# A minibinder against YhbY: review of the interface

The target was YhbY, an RNA-binding protein involved in ribosome assembly in Gammaproteobacteria.

Target sequence: MNDRQKRHLRGLAHALKPVVMIGNKGLTDTVLAEIDTALAHHELIKVKLSGADKATKQVFLDKITHQHHAVLINIVGHTAILYRPADDPKIILPR

Starting binder, 85 residues: MSEKEREKAHQAAWDMELIGYLLERMKEGAEAGDLETFVRSLGILWRLIAAIAKRNGDKKLLAFAYYLKREWSKYHAIYMKLKAQ

Here is the predicted structure of the unmutated complex.
């Protein structure tokens, strides 16, 4: 994914609210399933990583992106922006 | 309890779970001959252990994290050479 495409997705994500929050129990199977469902419905989502330091965020995001075949677009504070296009994408990326 | 202390407690609760995840990913990579998964997981692991060690002021654990970093560097170099072929 090129820089123009990432900038486009960051722009679209600006108005979004987090749809999933990783709480005190961490990245549970239930939270992973919620993220998968949200990606399937919205393609572009925000996930809040409450209370996590940088190294812990890296582990959580590695697990999410690996398991769900998603792309990490950006991290802003405690919020990660994730993208997974559908087979028939709703979001049209610039070239 | 301050917000900083609450964040620290949440961090500690997640640390052990995340170490287990990374160890399992490394084991899976080794068993499957998937060097990419093994090297990436080891790289994240040494960084996580270094962060835990720094947070706790644990110099022995920090030395162990840097031992893992040196091991990671060796495997990473091997992986990059094989990938380029």
């Amino acid at each position: 994914m090129n820089d123009r495409q990432k900038r486009h997705l960051r722009g679209l994500a600006h108005a979004l609210k987090p749809v999933v929050m990783i709480g005190n129990k961490g990245l549970t199977d239930t939270v992973l399933a919620e993220i998968d469902t949200a990606l399937a419905h919205h393609e572009l989502i925000k996930v809040k990583l409450s209370g996590a330091d940088k190294a812990t965020k890296q582990v959580f995001l590695d697990k999410i992106t690996h398991q769900h075949h998603a792309v990490l677009i950006n991290i802003v504070g405690h919020t990660a922006i994730l993208y997974r296009p559908a087979d028939d994408p709703k979001i049209i990326l610039p070239r | 309890m301050s917000e900083k202390e609450r964040e620290k407690a949440h961090q500690a609760a997640w640390d052990m779970e995340l170490i287990g995840y990374l160890l399992e990913r490394m084991k899976e990579g080794a068993e499957a001959g998937d060097l990419e998964t093994f090297v990436r997981s080891l790289g994240i692991l040494w960084r996580l252990i270094a962060a835990i060690a720094k947070r706790n002021g644990d110099k022995k654990l920090l030395a162990f994290a840097y031992y893992l970093k040196r091991e990671w560097s060796k495997y990473h170099a091997i992986y990059m050479k094989l990938k380029a072929q």

The site centered on a helical stretch of the target, where hydrophobic A55, V59 and F60 lay among polar T56, Q58, D62, K63 and H66. Target loops contributed N24, K25, G26 and D53. The starting binder met this surface with H10, W14, L18, Y21, L22 and R25 from helix 1, and R40, I44, L48 and R55 from helix 2.

All structures and binding outcomes here were computed by a model, and none was measured experimentally. Each candidate was compared with the baseline, meaning the best design up to that point.

## Around target D62 and V59

The mutation R40Y, in binder helix 2, was predicted to be unfavorable for binding. R40 had formed a salt bridge with target D62, and with tyrosine there the binder could not be placed reliably. Tyrosine can donate a hydrogen bond but has no positive charge, so loss of the ion pair was a plausible cause.

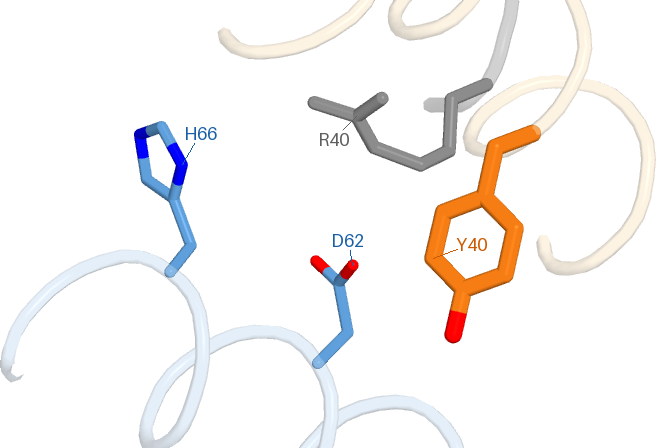
R40Y beside target D62 and H66, with the old side chain in gray, the new one in orange and target residues in blue. Throughout, dashed lines are the polar contacts of just the one model drawn; the discussion ignores those that don't recur across predictions.

In the model, R40D appeared to leave the binder worse at binding the target. No dependable arrangement of the complex emerged. The mutation replaced the positive partner of target D62 with another carboxylate, which may have added repulsion to the loss of the salt bridge.

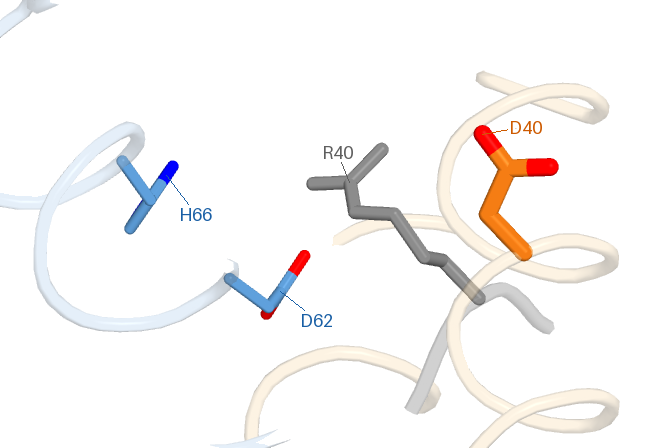
R40D with target D62 and H66.

With L18F in helix 1, the binder was expected to be a looser partner. L18 had rested against target T56, V59 and F60, in the middle of the hydrophobic patch. The candidate's position on the target was uncertain, so the cause could only be inferred: a rigid ring may have fitted poorly in a space that suited leucine.

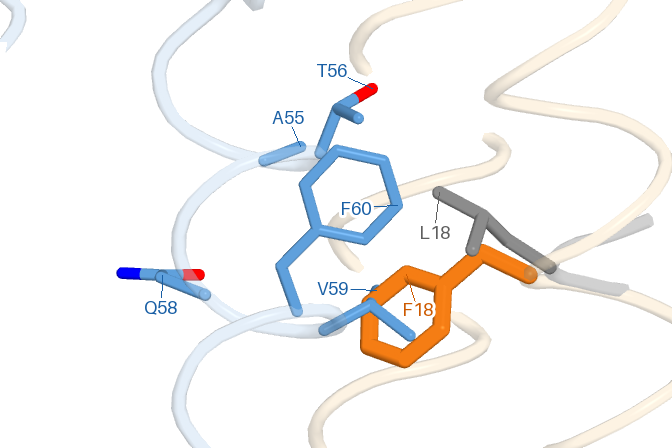
L18F laid onto the earlier design's pose, with target A55, T56, Q58, V59 and F60.

When introduced into the binder, R40I impaired predicted binding. Isoleucine could not reproduce the salt bridge to target D62, and the model settled on no convincing complex. Aromatic, acidic and aliphatic replacements had all fallen short, suggesting that the long, positively charged side chain was what mattered.

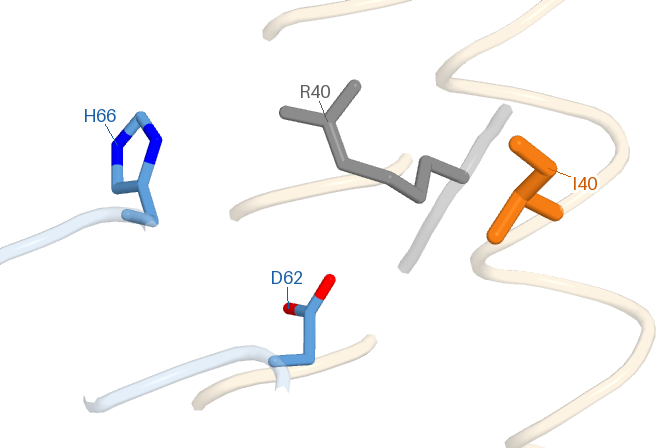
R40I near target D62 and H66.

Compared with the baseline, still the starting design, the binder carrying Y21R showed a loss of predicted affinity. The helix 1 tyrosine had lain against target V59 and K63 while hydrogen bonding to D62. Arginine might in principle have paired with that aspartate, but the candidate had no well-defined binding mode. Losing the ring and bringing a positive charge near target K63 were both possible costs.

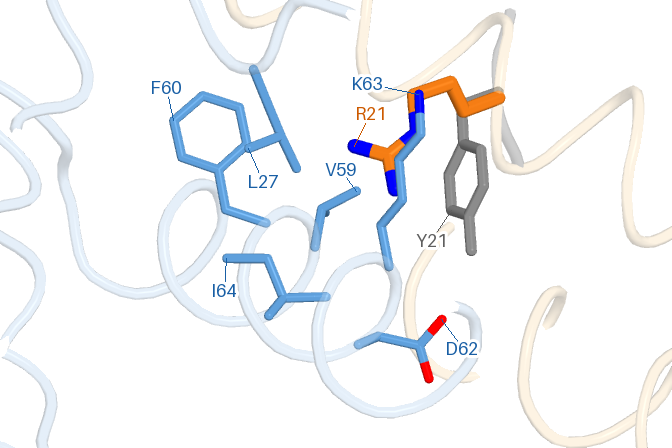
Y21R laid onto the earlier design's pose, with target L27, V59, F60, D62, K63 and I64.

## Helix 1, from the N24 loop to the hydrophobic patch

When H10R was applied, computed binding went up. H10 had touched N24 in the target loop, whereas the arginine kept no persistent contact with the target, so the contacts did not explain the gain. Arginine generally favors helices more than histidine does, which may have helped helix 1. H10R was carried forward into the baseline.

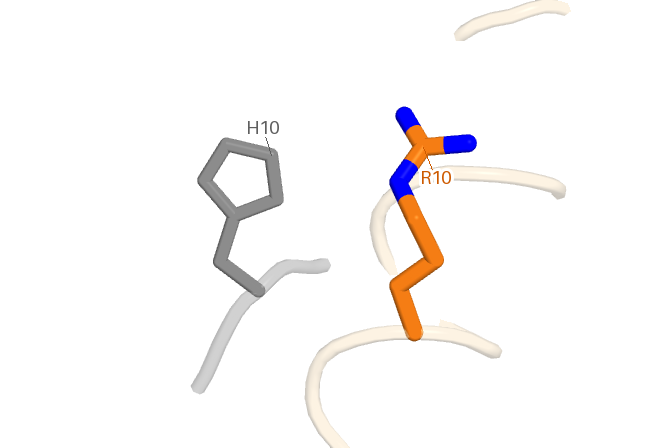
H10R with the old binder laid onto the new pose and no target residue close enough to draw.

The predicted effect of L18V was strongly unfavorable. Where leucine had reached target T56, V59 and F60, the shorter, beta-branched valine left the complex without a reliable geometry. Together with L18F, this suggested that hydrophobicity alone was insufficient at binder position 18, and that leucine's length and shape matched the patch.

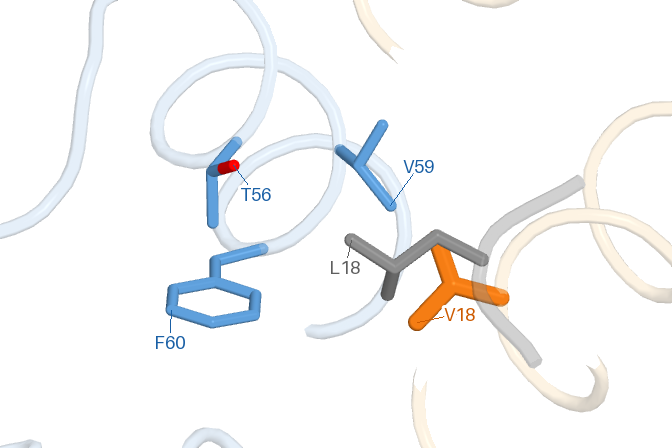
L18V facing target T56, V59 and F60.

## Where both binder helices meet the target helix

I44L, in helix 2, appeared in the model to make the binder far better at binding. I44 had sat against target V59 and D62, while L44 lay against Q58 and D62. Elsewhere, binder R10 came into contact with target N24. The two side chains are isomers, so the gain probably came from shape, with the branch moved one carbon away from the backbone. The baseline became H10R/I44L.

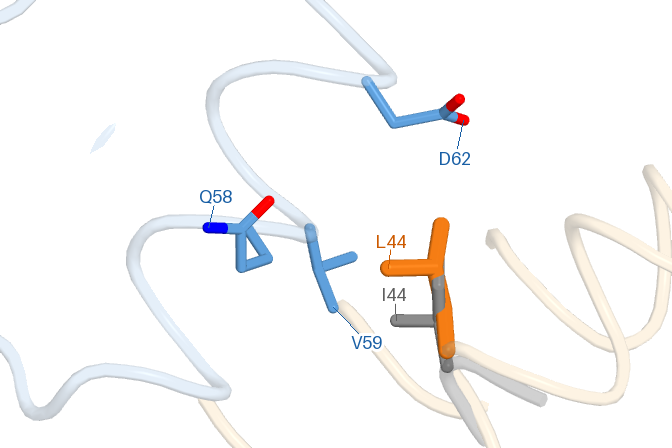
I44L with target Q58, V59 and D62.

With L22Q built into helix 1, the target was predicted to find the binder a looser partner. Glutamine kept leucine's contact with target V59 and added a hydrogen bond to D62. Meanwhile, target V59 gained a contact with binder L48 and lost one with binder Y21. The new hydrogen bond may not have repaid the cost of taking an amide out of water and setting it beside a hydrophobic residue.

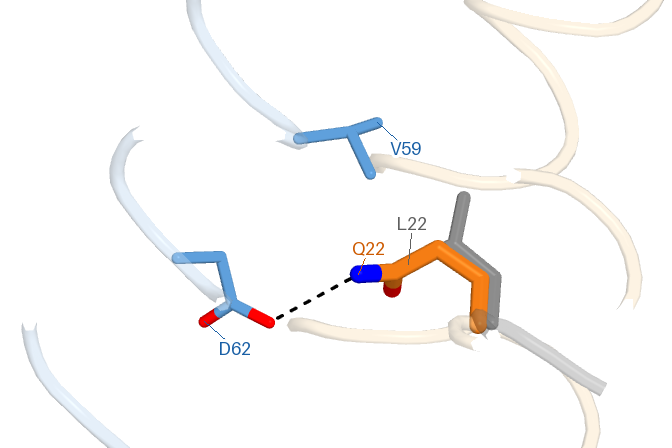
L22Q beside target V59 and D62.

Introducing L44P had essentially no effect on predicted binding. Leucine's packing against target Q58 and D62 gave way to glancing contact with V59 and D62, and the interface rearranged. Binder Q11 gained a hydrogen bond to the backbone of target D53, and binder D15 gained one to target T56, although it also approached the like charge of D53. The baseline's salt bridge from binder E17 to target K63 disappeared, and binder Y21 lost both its contact with target V59 and its hydrogen bond to D62. These changes may have offset one another, though the result was surprising for a residue that usually disrupts helices. The baseline kept L44.

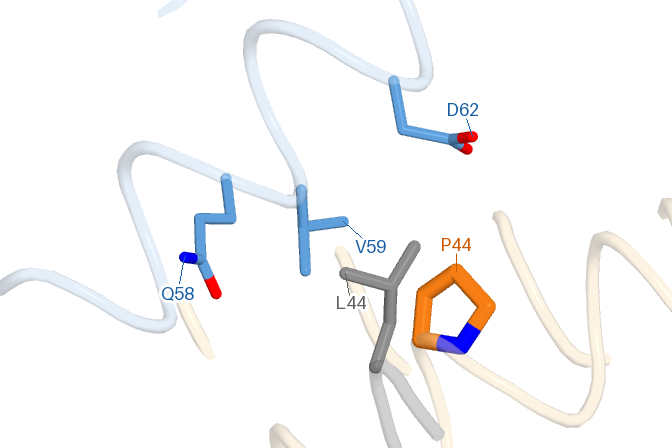
L44P with target Q58, V59 and D62.

Relative to the baseline, the L22F candidate showed a large loss of computed affinity. L22 had leaned on target V59, and with phenylalanine the model could not dock the binder with any certainty. The ring may have been too bulky. Alongside L22Q, this pointed to a preference for a nonpolar side chain of moderate size.

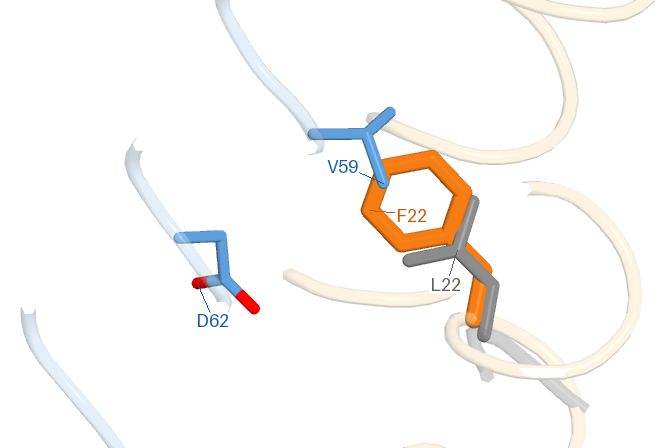
L22F laid onto the earlier design's pose, with target V59 and D62.

With L44V applied, modelled binding went down sharply. Valine touched target V59 and D62, as isoleucine had, and gave up leucine's contact with Q58. Binder L48 gained contact with target V59, but binder E17 lost its salt bridge to target K63, and binder Y21 no longer rested against target D62.

Both beta-branched residues thus fared far worse than leucine at position 44, suggesting that this shape sat poorly between the helices. Neither helix preference nor the lost contacts with target Q58 and K63 could be the whole explanation, because proline lacked the same advantages and roughly matched leucine.

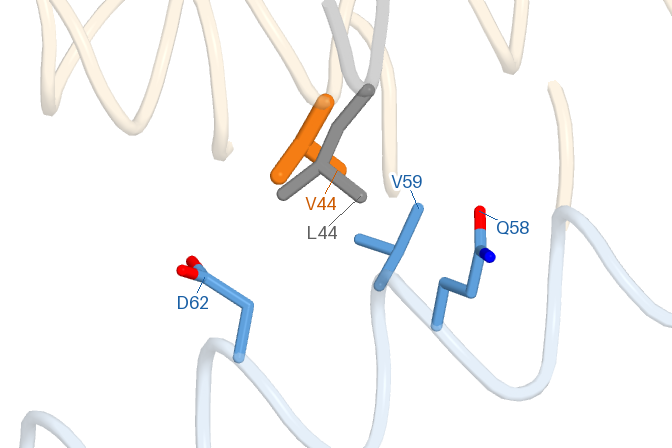
L44V next to target Q58, V59 and D62.

Y21F was unfavorable for predicted binding. The baseline tyrosine contacted target V59, D62 and K63 and hydrogen bonded to D62. Phenylalanine stayed against D62 and K63 but lost the hydrogen bond and the V59 contact. Since only the hydroxyl had been removed, that group probably helped both to bind and to position the ring. This fitted Y21R too, as neither replacement combined an aromatic ring with a hydrogen bond donor.

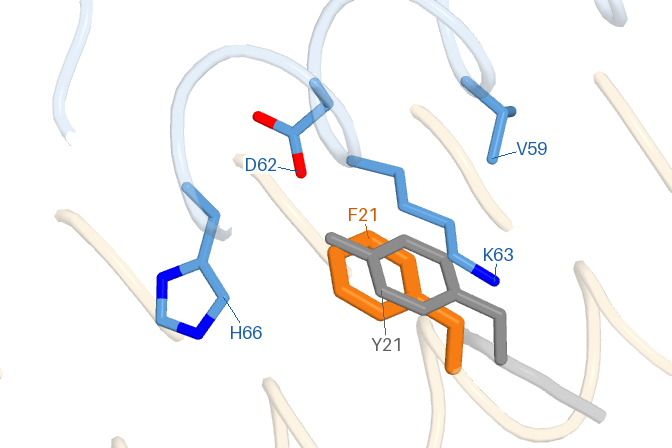
Y21F with target V59, D62, K63 and H66.

## Between the N24 loop and target F60

In the model, W14I appeared to leave the binder much better at binding the target. The helix 1 tryptophan had spread across target N24, K25, G26, G51, A52, T56 and F60. Isoleucine touched only K25, G26 and F60, while binder L48 gained contact with target V59. The compact side chain may have let the binder settle more comfortably against the target, and the tryptophan's broad footprint had been a poor guide to its value. The baseline became H10R/W14I/I44L.

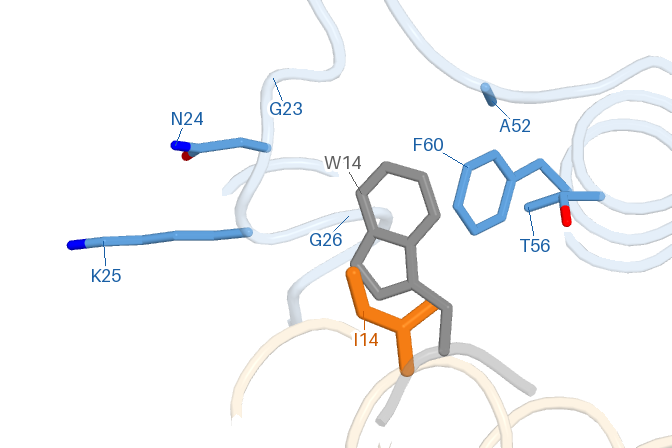
W14I among target G23, N24, K25, G26, A52, T56 and F60.

## Near target H66, along helix 2 and beside target N24

With E28K in helix 1, the binder was expected to be an essentially unchanged partner. E28 had only grazed target H66, and the lysine found no lasting contact. Binder R25 gained a salt bridge with target D62, but this brought no evident net benefit, and the mutation was not kept.

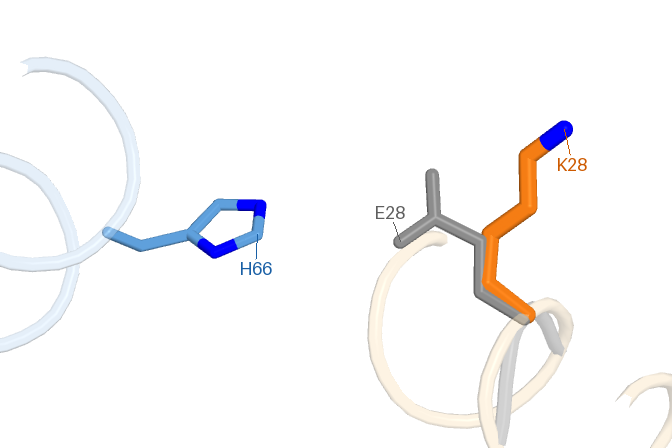
E28K near target H66.

When introduced into helix 2, L42F had no appreciable effect on computed binding. Neither leucine nor phenylalanine engaged the target consistently. That probably explained why a substitution that was costly at binder positions 18 and 22 was tolerated here. The baseline retained L42.

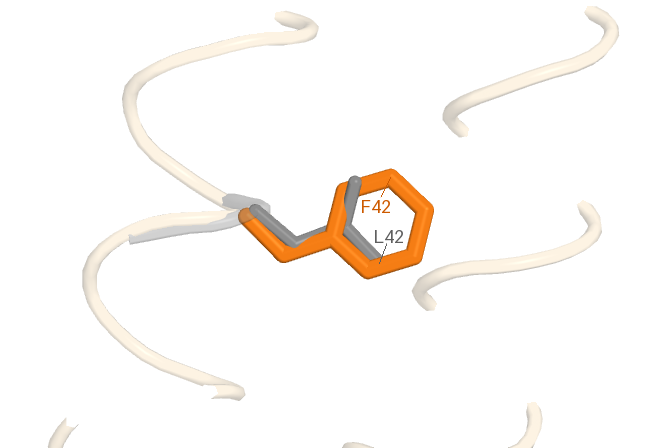
L42F, with no target residue near enough to be shown.

Against the baseline, the binder carrying E7D showed about the same predicted affinity. E7, early in helix 1, had brushed target N24, and the shorter aspartate made no regular contact. That marginal interaction apparently contributed little, and the baseline stayed as it was.

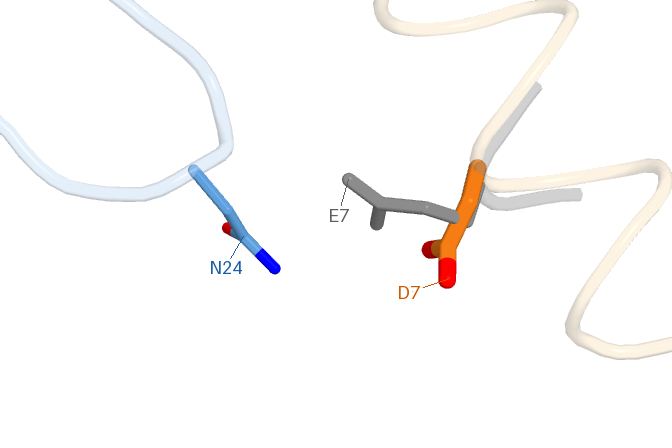
E7D near target N24.

## The whole interface

The best design overall was H10R/W14I/I44L. It was predicted to bind far better than the starting design, and its interface was modelled with confidence.

Final sequence: MSEKEREKARQAAIDMELIGYLLERMKEGAEAGDLETFVRSLGLLWRLIAAIAKRNGDKKLLAFAYYLKREWSKYHAIYMKLKAQ

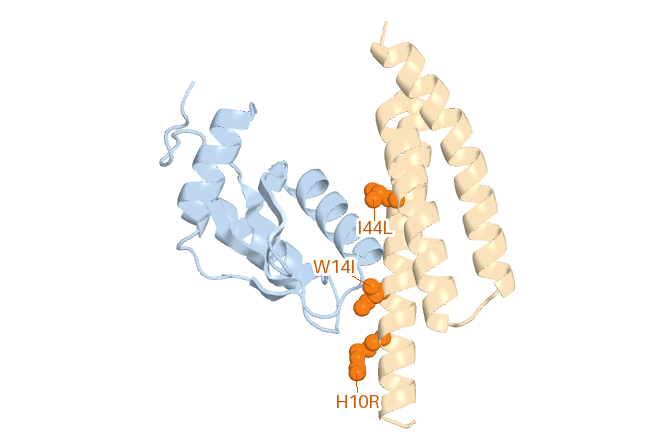
The whole final complex, with the target in pale blue, the binder in pale orange and the side chains that differ from the start as orange spheres.

The predictions favored a center of medium-sized aliphatic side chains. Binder I14 lay between the target's K25–G26 loop and F60, binder L18 covered target V59 and F60, and binder L22 and L48 also met V59. Binder L44 rested against target Q58 and D62.

Around that center, they favored polar partners for target D62: tyrosine at binder position 21, supplying both a ring and hydrogen bonding, and arginine at position 40, supplying a salt bridge. The rim also included salt bridges from binder E17 to target K63 and from binder R55 to target D53, plus a hydrogen bond from binder R25 to target H66. Those binder residues, like L48, were never mutated, so their importance remained untested. Arginine was preferred to histidine at binder position 10 without a clear contact to account for it, while positions 7, 28 and 42 each tolerated the one change tried.

In the binder, the predictions argued against large aromatics at positions 14, 18 and 22, valine at 18, glutamine at 22, beta-branched residues at 44, and removal of the Y21 hydroxyl or the R40 charge. On this surface they favored a well-fitted aliphatic center with polar partners for target D62 over added bulk.